# Improving a nanobody against methylmalonyl-CoA epimerase, one step at a time

On one helix of methylmalonyl-CoA epimerase, from an unclassified Candidatus Eisenbacteria bacterium, a single glutamate sits among basic neighbours. A nanobody that covers this patch must satisfy both kinds of charge, as well as the greasy surface around them. All the structures and outcomes here are computed, predicted from models of the complex and judged at its interface, and none is measured.

Target sequence: MSSRPTPRDPASGSRLSHIAIATPNADALAKTLVKALGGQPAGEELLDAGALRVVFVRVGTVMFELLEPRSPEHTVARFIEKRGAGLHHVSLEVPDVQRALDVARAAGAEAIDSAPRPGAHGSKVAFLHPKSFGGVLFEVSEPGEEA

Starting nanobody sequence: DVQLVESGGGLVQAGGSLRLSCAASGFTFSEVYLYWGRQAPGKGREWVSGIFSKPGYIAYASSVKGRFTISRDNAKNTLYLQMNNLKPEDTALYYCVKHEKDPDDEYRKKKVKAYWGQGTQVTVSS

The two are predicted to dock like this:
């Protein structure tokens, strides 16, 4: 009689990394998350050569990234202009962003990024176009090295 | 045709004030993000302040925050920049800017055509 346990296989690309919200005022939204939902401020970072300010707020087990564009040319500024402030993307943690891109394209999805690019906290990220995902922008994220 | 016509520049002493106007035509003014840029002699273009078409955000460059106020009057298709406590380093050609909307530019980094006028000169003497 075999007693070999099946190893727990971590689901590739199924762990939530963060939920991102596009906002013209990350400080005001962060205050609301703190006051109304018990959010805990978790710092901030400038990305994209200073064109994007990202404010981090943890609510329970969920990390929120509040995306405040600092340049009219940034895609998040164009998102706010076209679609308004609100939910921007859902990010899934994956072991390897390039492999996730390759798998997604083989399944018929369109990638926005042709290769991984730098994200928050030293991560590598890539976006998948929302037309393949019911209008939802998905990001795949490979975490950076722990500091 | 998109037209942006800036006015209200001039020579002013440090500490003084000016109000710039940008008259716009050729697009639905109330539905676009608009901003002021400036270019000092021998320098690159600098974003100064922007105002979103949807309710909410007005953004300022750190060098002008607290001194400049952007506003828009959708009934008059006019963008304004109130400049107070002017400094010699504010000396520049000021222009208003609209970017053309392009498919997927909210998701893809693209070089998108921009429209601006000839600008209005602001000169701040010490």
């Amino acid at each position: 009689m075999s007693s070999r346990p099946t190893p727990r296989d971590p689901a590739s690309g199924s762990r939530l990394s963060h939920i991102a919200i596009a906002t013209p005022n990350a400080d005001a939204l962060a205050k609301t998350l703190v006051k109304a939902l018990g959010g805990q401020p978790a710092g901030e970072e400038l990305l994209d050569a200073g064109a994007l300010r990202v404010v981090f707020v943890r609510v329970g087990t969920v990390m929120f990234e509040l995306l405040e564009p600092r340049s009219p040319e940034h895609t998040v500024a164009r998102f706010i202009e076209k679609r308004g402030a609100g939910l921007h993307h859902v990010s899934l943690e994956v072991p390897d962003v390039q492999r996730a891109l390759d798998v997604a394209r083989a399944a018929g999805a369109e990638a926005i990024d042709s290769a991984p690019r730098p994200g928050a906290h030293g991560s590598k990220v890539a976006f998948l176009h929302p037309k393949s995902f019911g209008g939802v922008l998905f990001e795949v994220s490979e975490p950076g090295e722990e500091a | 045709d998109v037209q942006l016509v800036e006015s209200g520049g001039g020579l002013v002493q440090a500490g003084g004030s000016l109000r710039l106007s940008c008259a716009a035509s050729g697009f639905t003014f109330s539905e676009v993000y608009l901003y002021w840029g400036r270019q000092a002699p021998g320098k690159g273009r600098e974003w100064v302040s922007g105002i979103f078409s949807k309710p909410g955000y007005i953004a300022y460059a750190s060098s002008v925050k607290g001194r400049f106020t952007i506003s828009r009057d959708n009934a008059k298709n006019t963008l304004y920049l109130q400049m107070n406590n002017l400094k010699p380093e504010d000396t520049a050609l000021y222009y208003c800017v609209k970017h053309e909307k392009d498919p997927d530019d909210e998701y893809r980094k693209k070089k998108v055509k921009a429209y601006w006028g000839q600008g209005t000169q602001v000169t701040v003497s010490s």

Numbering runs sequentially along each chain, so nanobody numbers may differ from antibody schemes. The glutamate is the target's Glu81, and its basic neighbours are Arg78, Lys82 and Arg83. In the starting model, the binder's Tyr33, Tyr35 and Trp47 gather on the target's Pro72, Phe52 and Tyr57 cover the area around Pro24, and the long CDR3 loop lies along the basic helix. Each step changes the best design so far, and a mutation is kept only if the prediction improves. Pause after each set of mutations and guess the result.

1. The first step combines Asp105Asn and Tyr107Thr, both in CDR3. Asp105 packs on the target's Arg78 and forms a salt bridge with Lys82. Tyr107 packs on Phe79, Arg83, Ile112, Pro130 and Leu137, and hydrogen-bonds to Arg83. Grafting Asp105Asn and Tyr107Thr onto the best design so far greatly loosens its predicted grip on the target, so neither is kept. The model no longer places the binder reliably, and new contacts cannot be read. A likely reason is that threonine is too small to replace the broad tyrosine ring, though the pair does not show which mutation matters more.

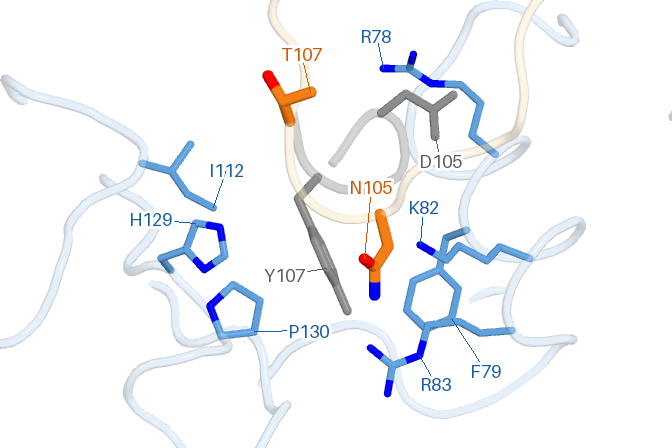
Close-up of Tyr107Thr and Asp105Asn, with the old side chains gray, the new ones orange and target residues including Arg78, Lys82, Arg83 and Pro130 blue. In every panel, a dashed line is a polar contact in that particular model; only those that persist from model to model count as bonds in the text.

2. Next comes Tyr33Arg alone, in CDR1. Tyr33 packs on the target's Pro72 and Glu81, and its backbone hydrogen-bonds to Glu81. Carrying Tyr33Arg, the binder is predicted to be severely impaired in binding relative to the best design so far, and the mutation is dropped. The modelled complex is too uncertain to show what Arg33 touches. Opposite charges might have drawn arginine to Glu81, but it lacks the aromatic ring that covers Pro72, which probably counts for more.

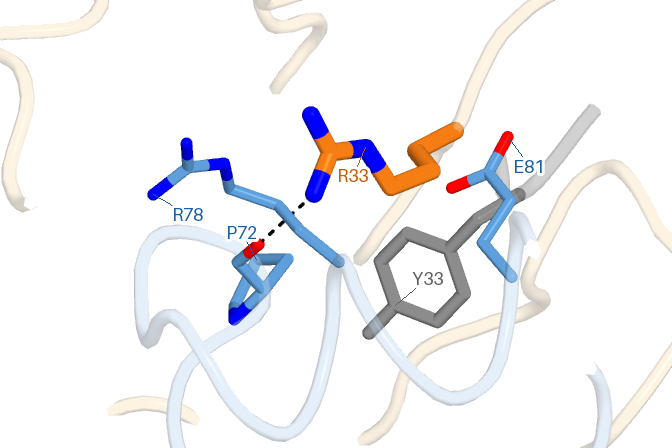
Close-up of Tyr33Arg, with the target's Pro72, Arg78 and Glu81.

3. The same tyrosine changes again, in Tyr33Asn with Pro103Ser. Tyr33 has the contacts just described, while Pro103, in CDR3, only grazes the target's Lys82. Predicted binding by the Tyr33Asn and Pro103Ser variant trails far behind that of the best design so far, which stays as it was. Again no dependable arrangement emerges. Asparagine is small and has no ring to lay on Pro72, a plausible cause, although Pro103Ser could contribute.

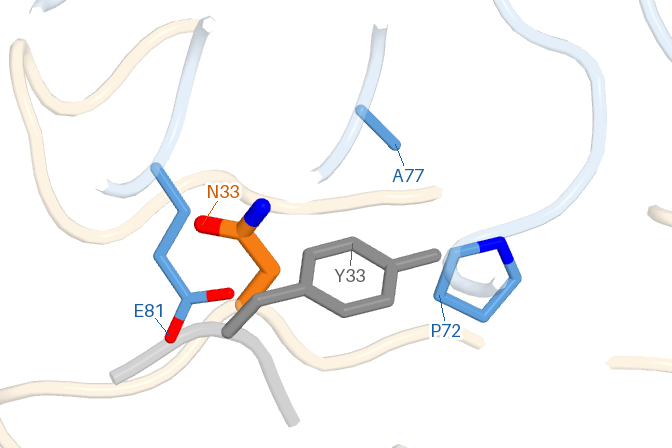
Close-up of Tyr33Asn, with the target's Pro72, Ala77 and Glu81.

4. This step makes one mutation, Phe52Tyr, in CDR2. Phe52 packs on the target's Pro24, Ala77 and Ile80. Grafting Phe52Tyr onto the best design so far improves its predicted grip on the target, and the mutation is carried forward. Tyr52 keeps Ile80, gives up Pro24 and Ala77, and now packs on Glu81. The added hydroxyl makes the ring more polar, which probably suits a place beside a charged residue.

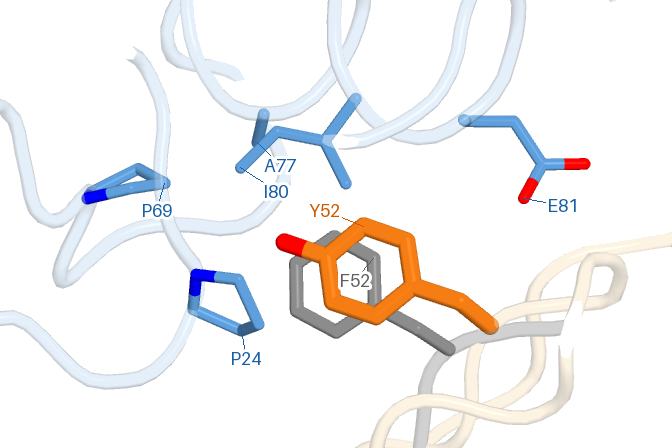
Close-up of Phe52Tyr, with target residues including Pro24, Ala77, Ile80 and Glu81.

5. Tyr33Ser is paired with Glu106Pro. Tyr33 still rests on the target's Pro72 and Glu81. Glu106, in CDR3, packs on Arg78, Phe79 and Lys82 and forms salt bridges with Lys82 and Arg83. Carrying Tyr33Ser and Glu106Pro, the binder is predicted to be badly impaired in binding relative to the best design so far, and both are discarded. The model gives no trustworthy contacts for either new residue. Serine cannot replace the ring over Pro72, which may be enough to explain the loss, but the effect of Glu106Pro cannot be separated here.

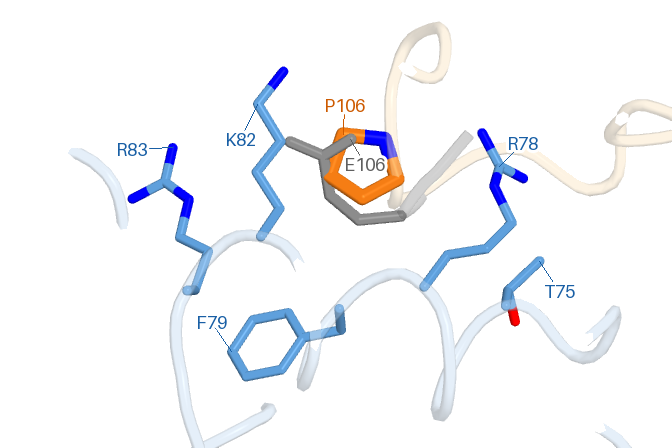
Close-up of Glu106Pro, with target residues including Arg78, Phe79, Lys82 and Arg83.

6. Tyr57Arg, in CDR2, is combined with Tyr107Leu. Tyr57 packs on the target's Pro24 and Ala85, and Tyr107 has its wide set of contacts around Phe79 and its hydrogen bond to Arg83. Predicted binding by the Tyr57Arg and Tyr107Leu variant falls far short of that of the best design so far, so neither mutation stays. The binder's placement becomes unreliable. Leucine is greasy enough for the surroundings but cannot hydrogen-bond to Arg83 through its side chain, a possible reason; Tyr57Arg may also do harm.

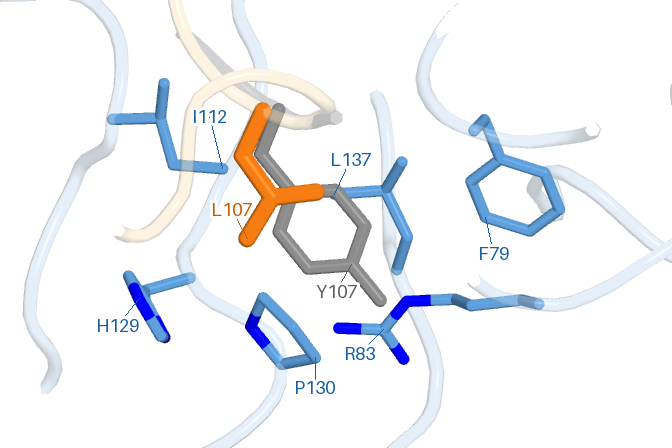
Close-up of Tyr107Leu, with target residues including Phe79, Arg83, Ile112, Pro130 and Leu137.

7. Asp104Pro and Tyr107Asn come together in CDR3. Asp104 packs on and hydrogen-bonds to the target's His129, but also lies near the like-charged Glu110. Tyr107 has the same contacts as before. Grafting Asp104Pro and Tyr107Asn onto the best design so far greatly loosens its predicted grip on the target, and the previous design stands. No new contacts can be trusted. Asparagine is polar but lacks the ring that spreads over Phe79 and its neighbours, which may explain much of the loss; the share due to Asp104Pro is unknown.

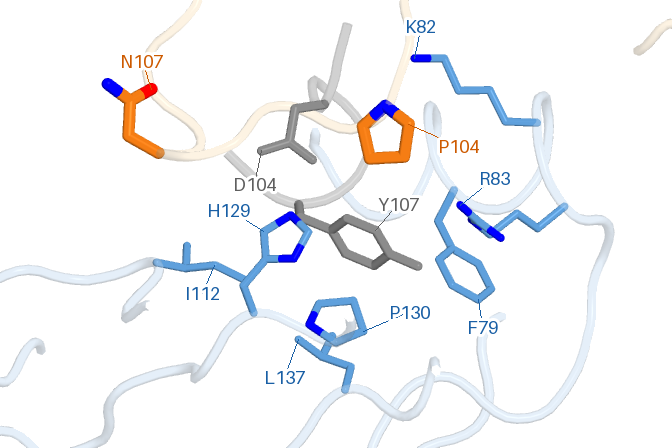
Close-up of Tyr107Asn and Asp104Pro, with the variant laid onto the earlier design's pose and target residues including Phe79, Arg83 and His129.

8. Two neighbouring acids change in Asp104Ser and Asp105Pro. Asp104 touches the target's His129 and sits near Glu110, while Asp105 packs on Arg78 and forms salt bridges with Arg78 and Lys82. Carrying Asp104Ser and Asp105Pro, the binder is predicted to be heavily impaired in binding relative to the best design so far, and neither is retained. The predicted complex is again indistinct. Proline has no charge to offer Arg78 and Lys82, a likely weakness, though the two mutations are not tested apart.

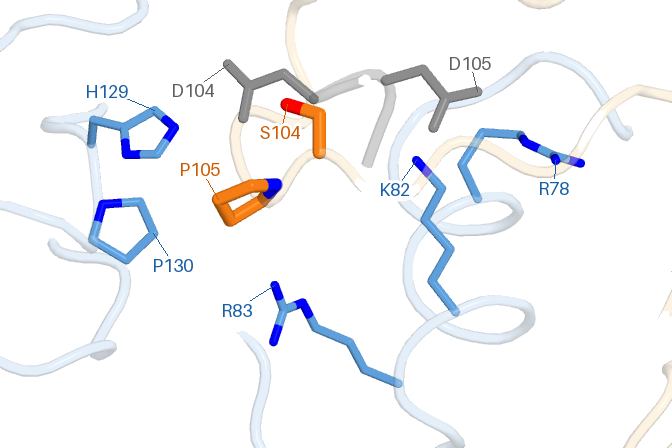
Close-up of Asp105Pro and Asp104Ser, with the variant laid onto the earlier design's pose and target residues including Arg78, Lys82 and His129.

9. Attention returns to CDR2 with Lys54Asn and Ile58Lys. Neither Lys54 nor Ile58 has a steady contact with the target. Predicted binding by the Lys54Asn and Ile58Lys variant surpasses that of the best design so far, and both mutations are carried forward. Asn54 still makes no steady contact, and Lys58 only brushes the target's Pro24. These contacts do not explain the gain, nor can it be assigned to either mutation.

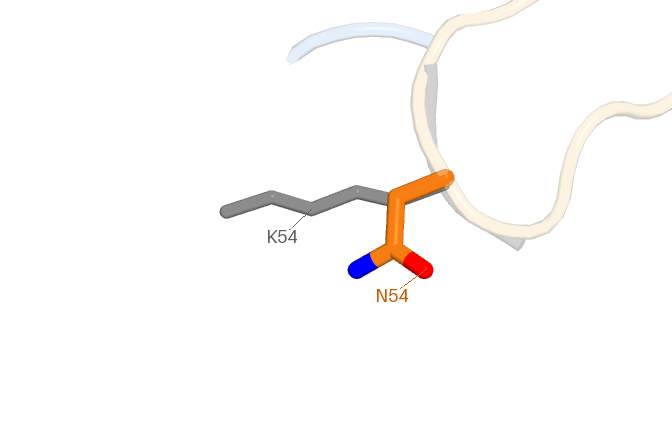
Close-up of Lys54Asn, where no target residue is close enough to be drawn.

10. Tyr57Leu joins Glu106Pro, which appeared earlier with a different partner. Tyr57 now packs on the target's Pro24, Ile80 and Ala85, and Glu106 has its packing and its salt bridges with Lys82 and Arg83. Grafting Tyr57Leu and Glu106Pro onto the best design so far improves its predicted grip on the target, and both are kept. Leu57 holds Pro24 and Ala85. Pro106 keeps the packing on Arg78, Phe79 and Lys82 but loses the salt bridges. Elsewhere, the binder's His99 gains packing on Pro72 and a hydrogen bond to Glu81, and the backbone of Lys101 gains one to Arg78, while Ser53 loses its hydrogen bonds to Glu81 and Asp102 its backbone bond to Lys82. The new contacts made by CDR3 may outweigh those lost, but the pair does not reveal which mutation helps.

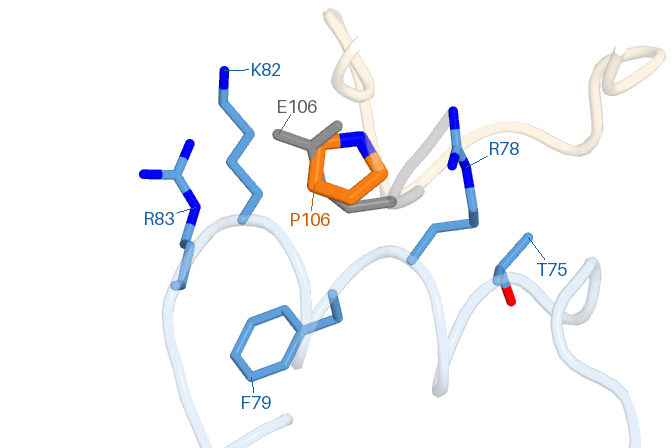
Close-up of Glu106Pro, with target residues including Thr75, Arg78, Phe79, Lys82 and Arg83.

11. Lys58Ile, which restores the starting residue, is tried with Asp105Leu. Lys58 only brushes the target's Pro24, and Asp105 now hydrogen-bonds to His129. Carrying Lys58Ile and Asp105Leu, the binder is predicted to be profoundly impaired in binding relative to the best design so far, and both are rejected. The model settles on no clear interface. Leucine's side chain cannot replace the hydrogen bond to His129, a reasonable suspicion, since isoleucine at 58 was tolerated in earlier designs; the pair still leaves this unproven.

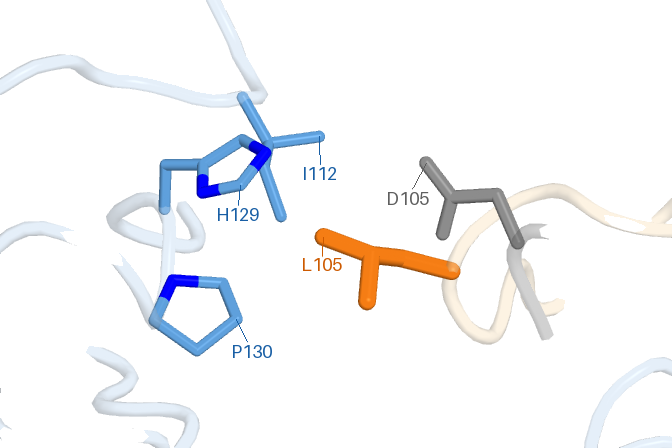
Close-up of Asp105Leu, with the target's Ile112, His129 and Pro130.

12. Asp102Thr is combined with Tyr107Leu in CDR3. Asp102 sits near the target's like-charged Glu81. Tyr107 packs on Phe79, Pro130 and Leu137 and hydrogen-bonds to Arg83. Predicted binding by the Asp102Thr and Tyr107Leu variant trails far behind that of the best design so far, which remains unchanged. No reliable contacts appear. Removing a like charge might have been expected to help, so the lost hydrogen bond of Tyr107 is the more likely problem, although Asp102Thr is not cleared.

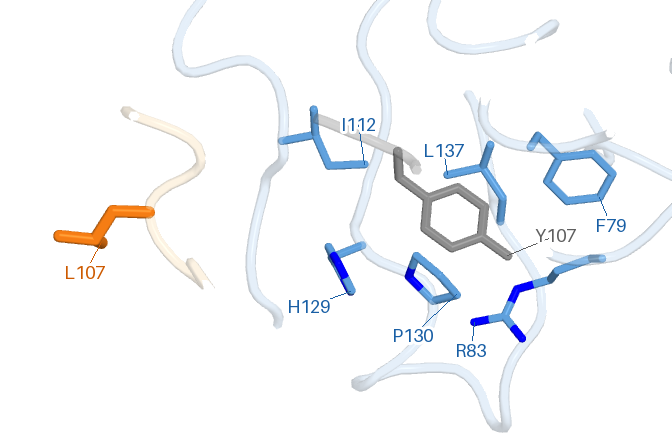
Close-up of Tyr107Leu, with the variant laid onto the earlier design's pose and target residues including Phe79, Arg83, Pro130 and Leu137.

13. Two CDR3 prolines change in Pro103Trp and Pro106Leu. Pro103 now packs on the target's Arg78, Glu81 and Lys82, with a backbone hydrogen bond to Lys82, and Pro106 packs on Arg78, Phe79 and Lys82. Grafting Pro103Trp and Pro106Leu onto the best design so far drastically loosens its predicted grip on the target, and both are refused. The interface can no longer be modelled with confidence. Tryptophan is much larger than proline and may not fit this close contact, but the part played by Pro106Leu stays open.

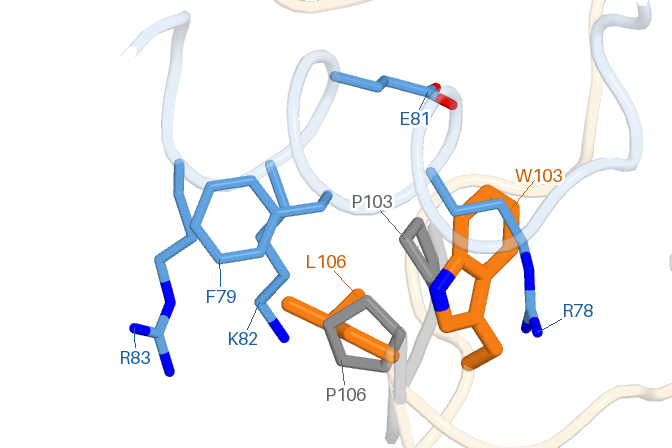
Close-up of Pro106Leu and Pro103Trp, with the target's Arg78, Phe79, Glu81, Lys82 and Arg83.

14. Asp105Glu keeps an acid while lengthening it, and Pro106Arg brings in a positive charge. Asp105 hydrogen-bonds to the target's His129, and Pro106 packs on Arg78, Phe79 and Lys82. Carrying Asp105Glu and Pro106Arg, the binder is predicted to be greatly impaired in binding relative to the best design so far, and neither is adopted. The new side chains have no dependable position. Arginine at 106 would probably be repelled by Arg78 and Lys82, though the longer acid may also matter.

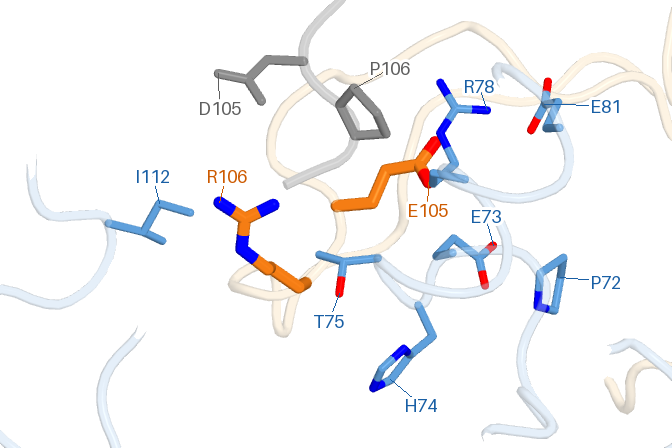
Close-up of Pro106Arg and Asp105Glu, with the variant laid onto the earlier design's pose and target residues including Pro72, Arg78 and Glu81.

15. Leu57Phe is paired with Pro103Val. Leu57 packs on the target's Pro24 and Ala85, and Pro103 on Arg78, Glu81 and Lys82, with its backbone hydrogen bond to Lys82. Predicted binding by the Leu57Phe and Pro103Val variant falls far below that of the best design so far, and both are set aside. Yet Phe57 and Val103 are modelled with the very same contacts as the residues they replace. The contacts therefore leave this large loss unexplained.

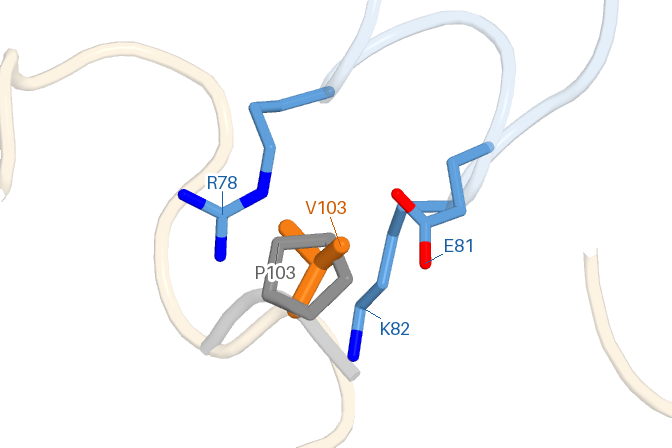
Close-up of Pro103Val, with the target's Arg78, Glu81 and Lys82.

The best design overall is the one reached with Tyr57Leu and Glu106Pro. It carries five mutations from the start: Phe52Tyr, Lys54Asn, Tyr57Leu, Ile58Lys and Glu106Pro. It is predicted to bind far better than the starting nanobody, with a confidently modelled interface.

Final nanobody sequence: DVQLVESGGGLVQAGGSLRLSCAASGFTFSEVYLYWGRQAPGKGREWVSGIYSNPGLKAYASSVKGRFTISRDNAKNTLYLQMNNLKPEDTALYYCVKHEKDPDDPYRKKKVKAYWGQGTQVTVSS

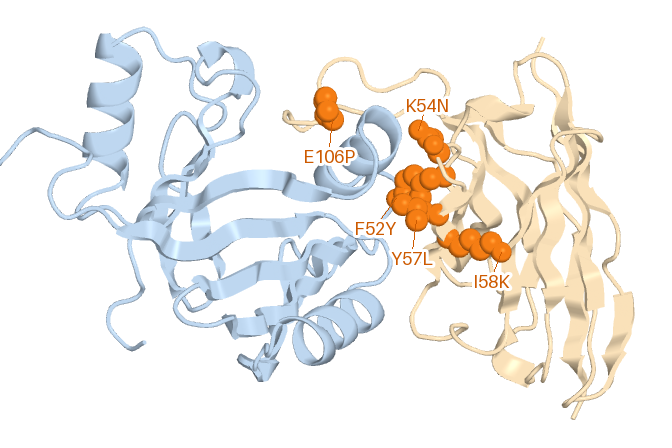
The whole final complex, with the target pale blue, the binder pale orange and the side chains that differ from the start shown as orange spheres.

What does this target want from a binder? The predictions favor an aromatic side chain at position 33, over the target's Pro72 and Glu81. Arginine fails there on its own, and asparagine and serine fail in company. At 52, tyrosine is preferred to phenylalanine, the clearest single gain, beside Ile80 and Glu81. At 57, leucine is a good choice against Pro24 and Ala85, while arginine and phenylalanine appear only in losing pairs.

In CDR3, the predictions favor keeping Tyr107, which joins a broad ring to a hydrogen bond with Arg83. Threonine, asparagine and leucine all fail there, though always with a partner. Asp105 is also best left alone: asparagine, proline, leucine and even glutamate accompany large losses. Proline at 106 belongs to the best design despite giving up salt bridges, which suggests that close packing can make up for lost charge pairs here. It also failed once beside Tyr33Ser, so its surroundings matter. Leucine or arginine in its place is a poor bet, as is replacing Pro103, but none of these was tested alone.

The main things to avoid are losing the aromatic rings at 33 and 107 and adding positive charge against Arg78 and Lys82. Asn54 and Lys58 are worth keeping as a pair, even though their contacts do not say why.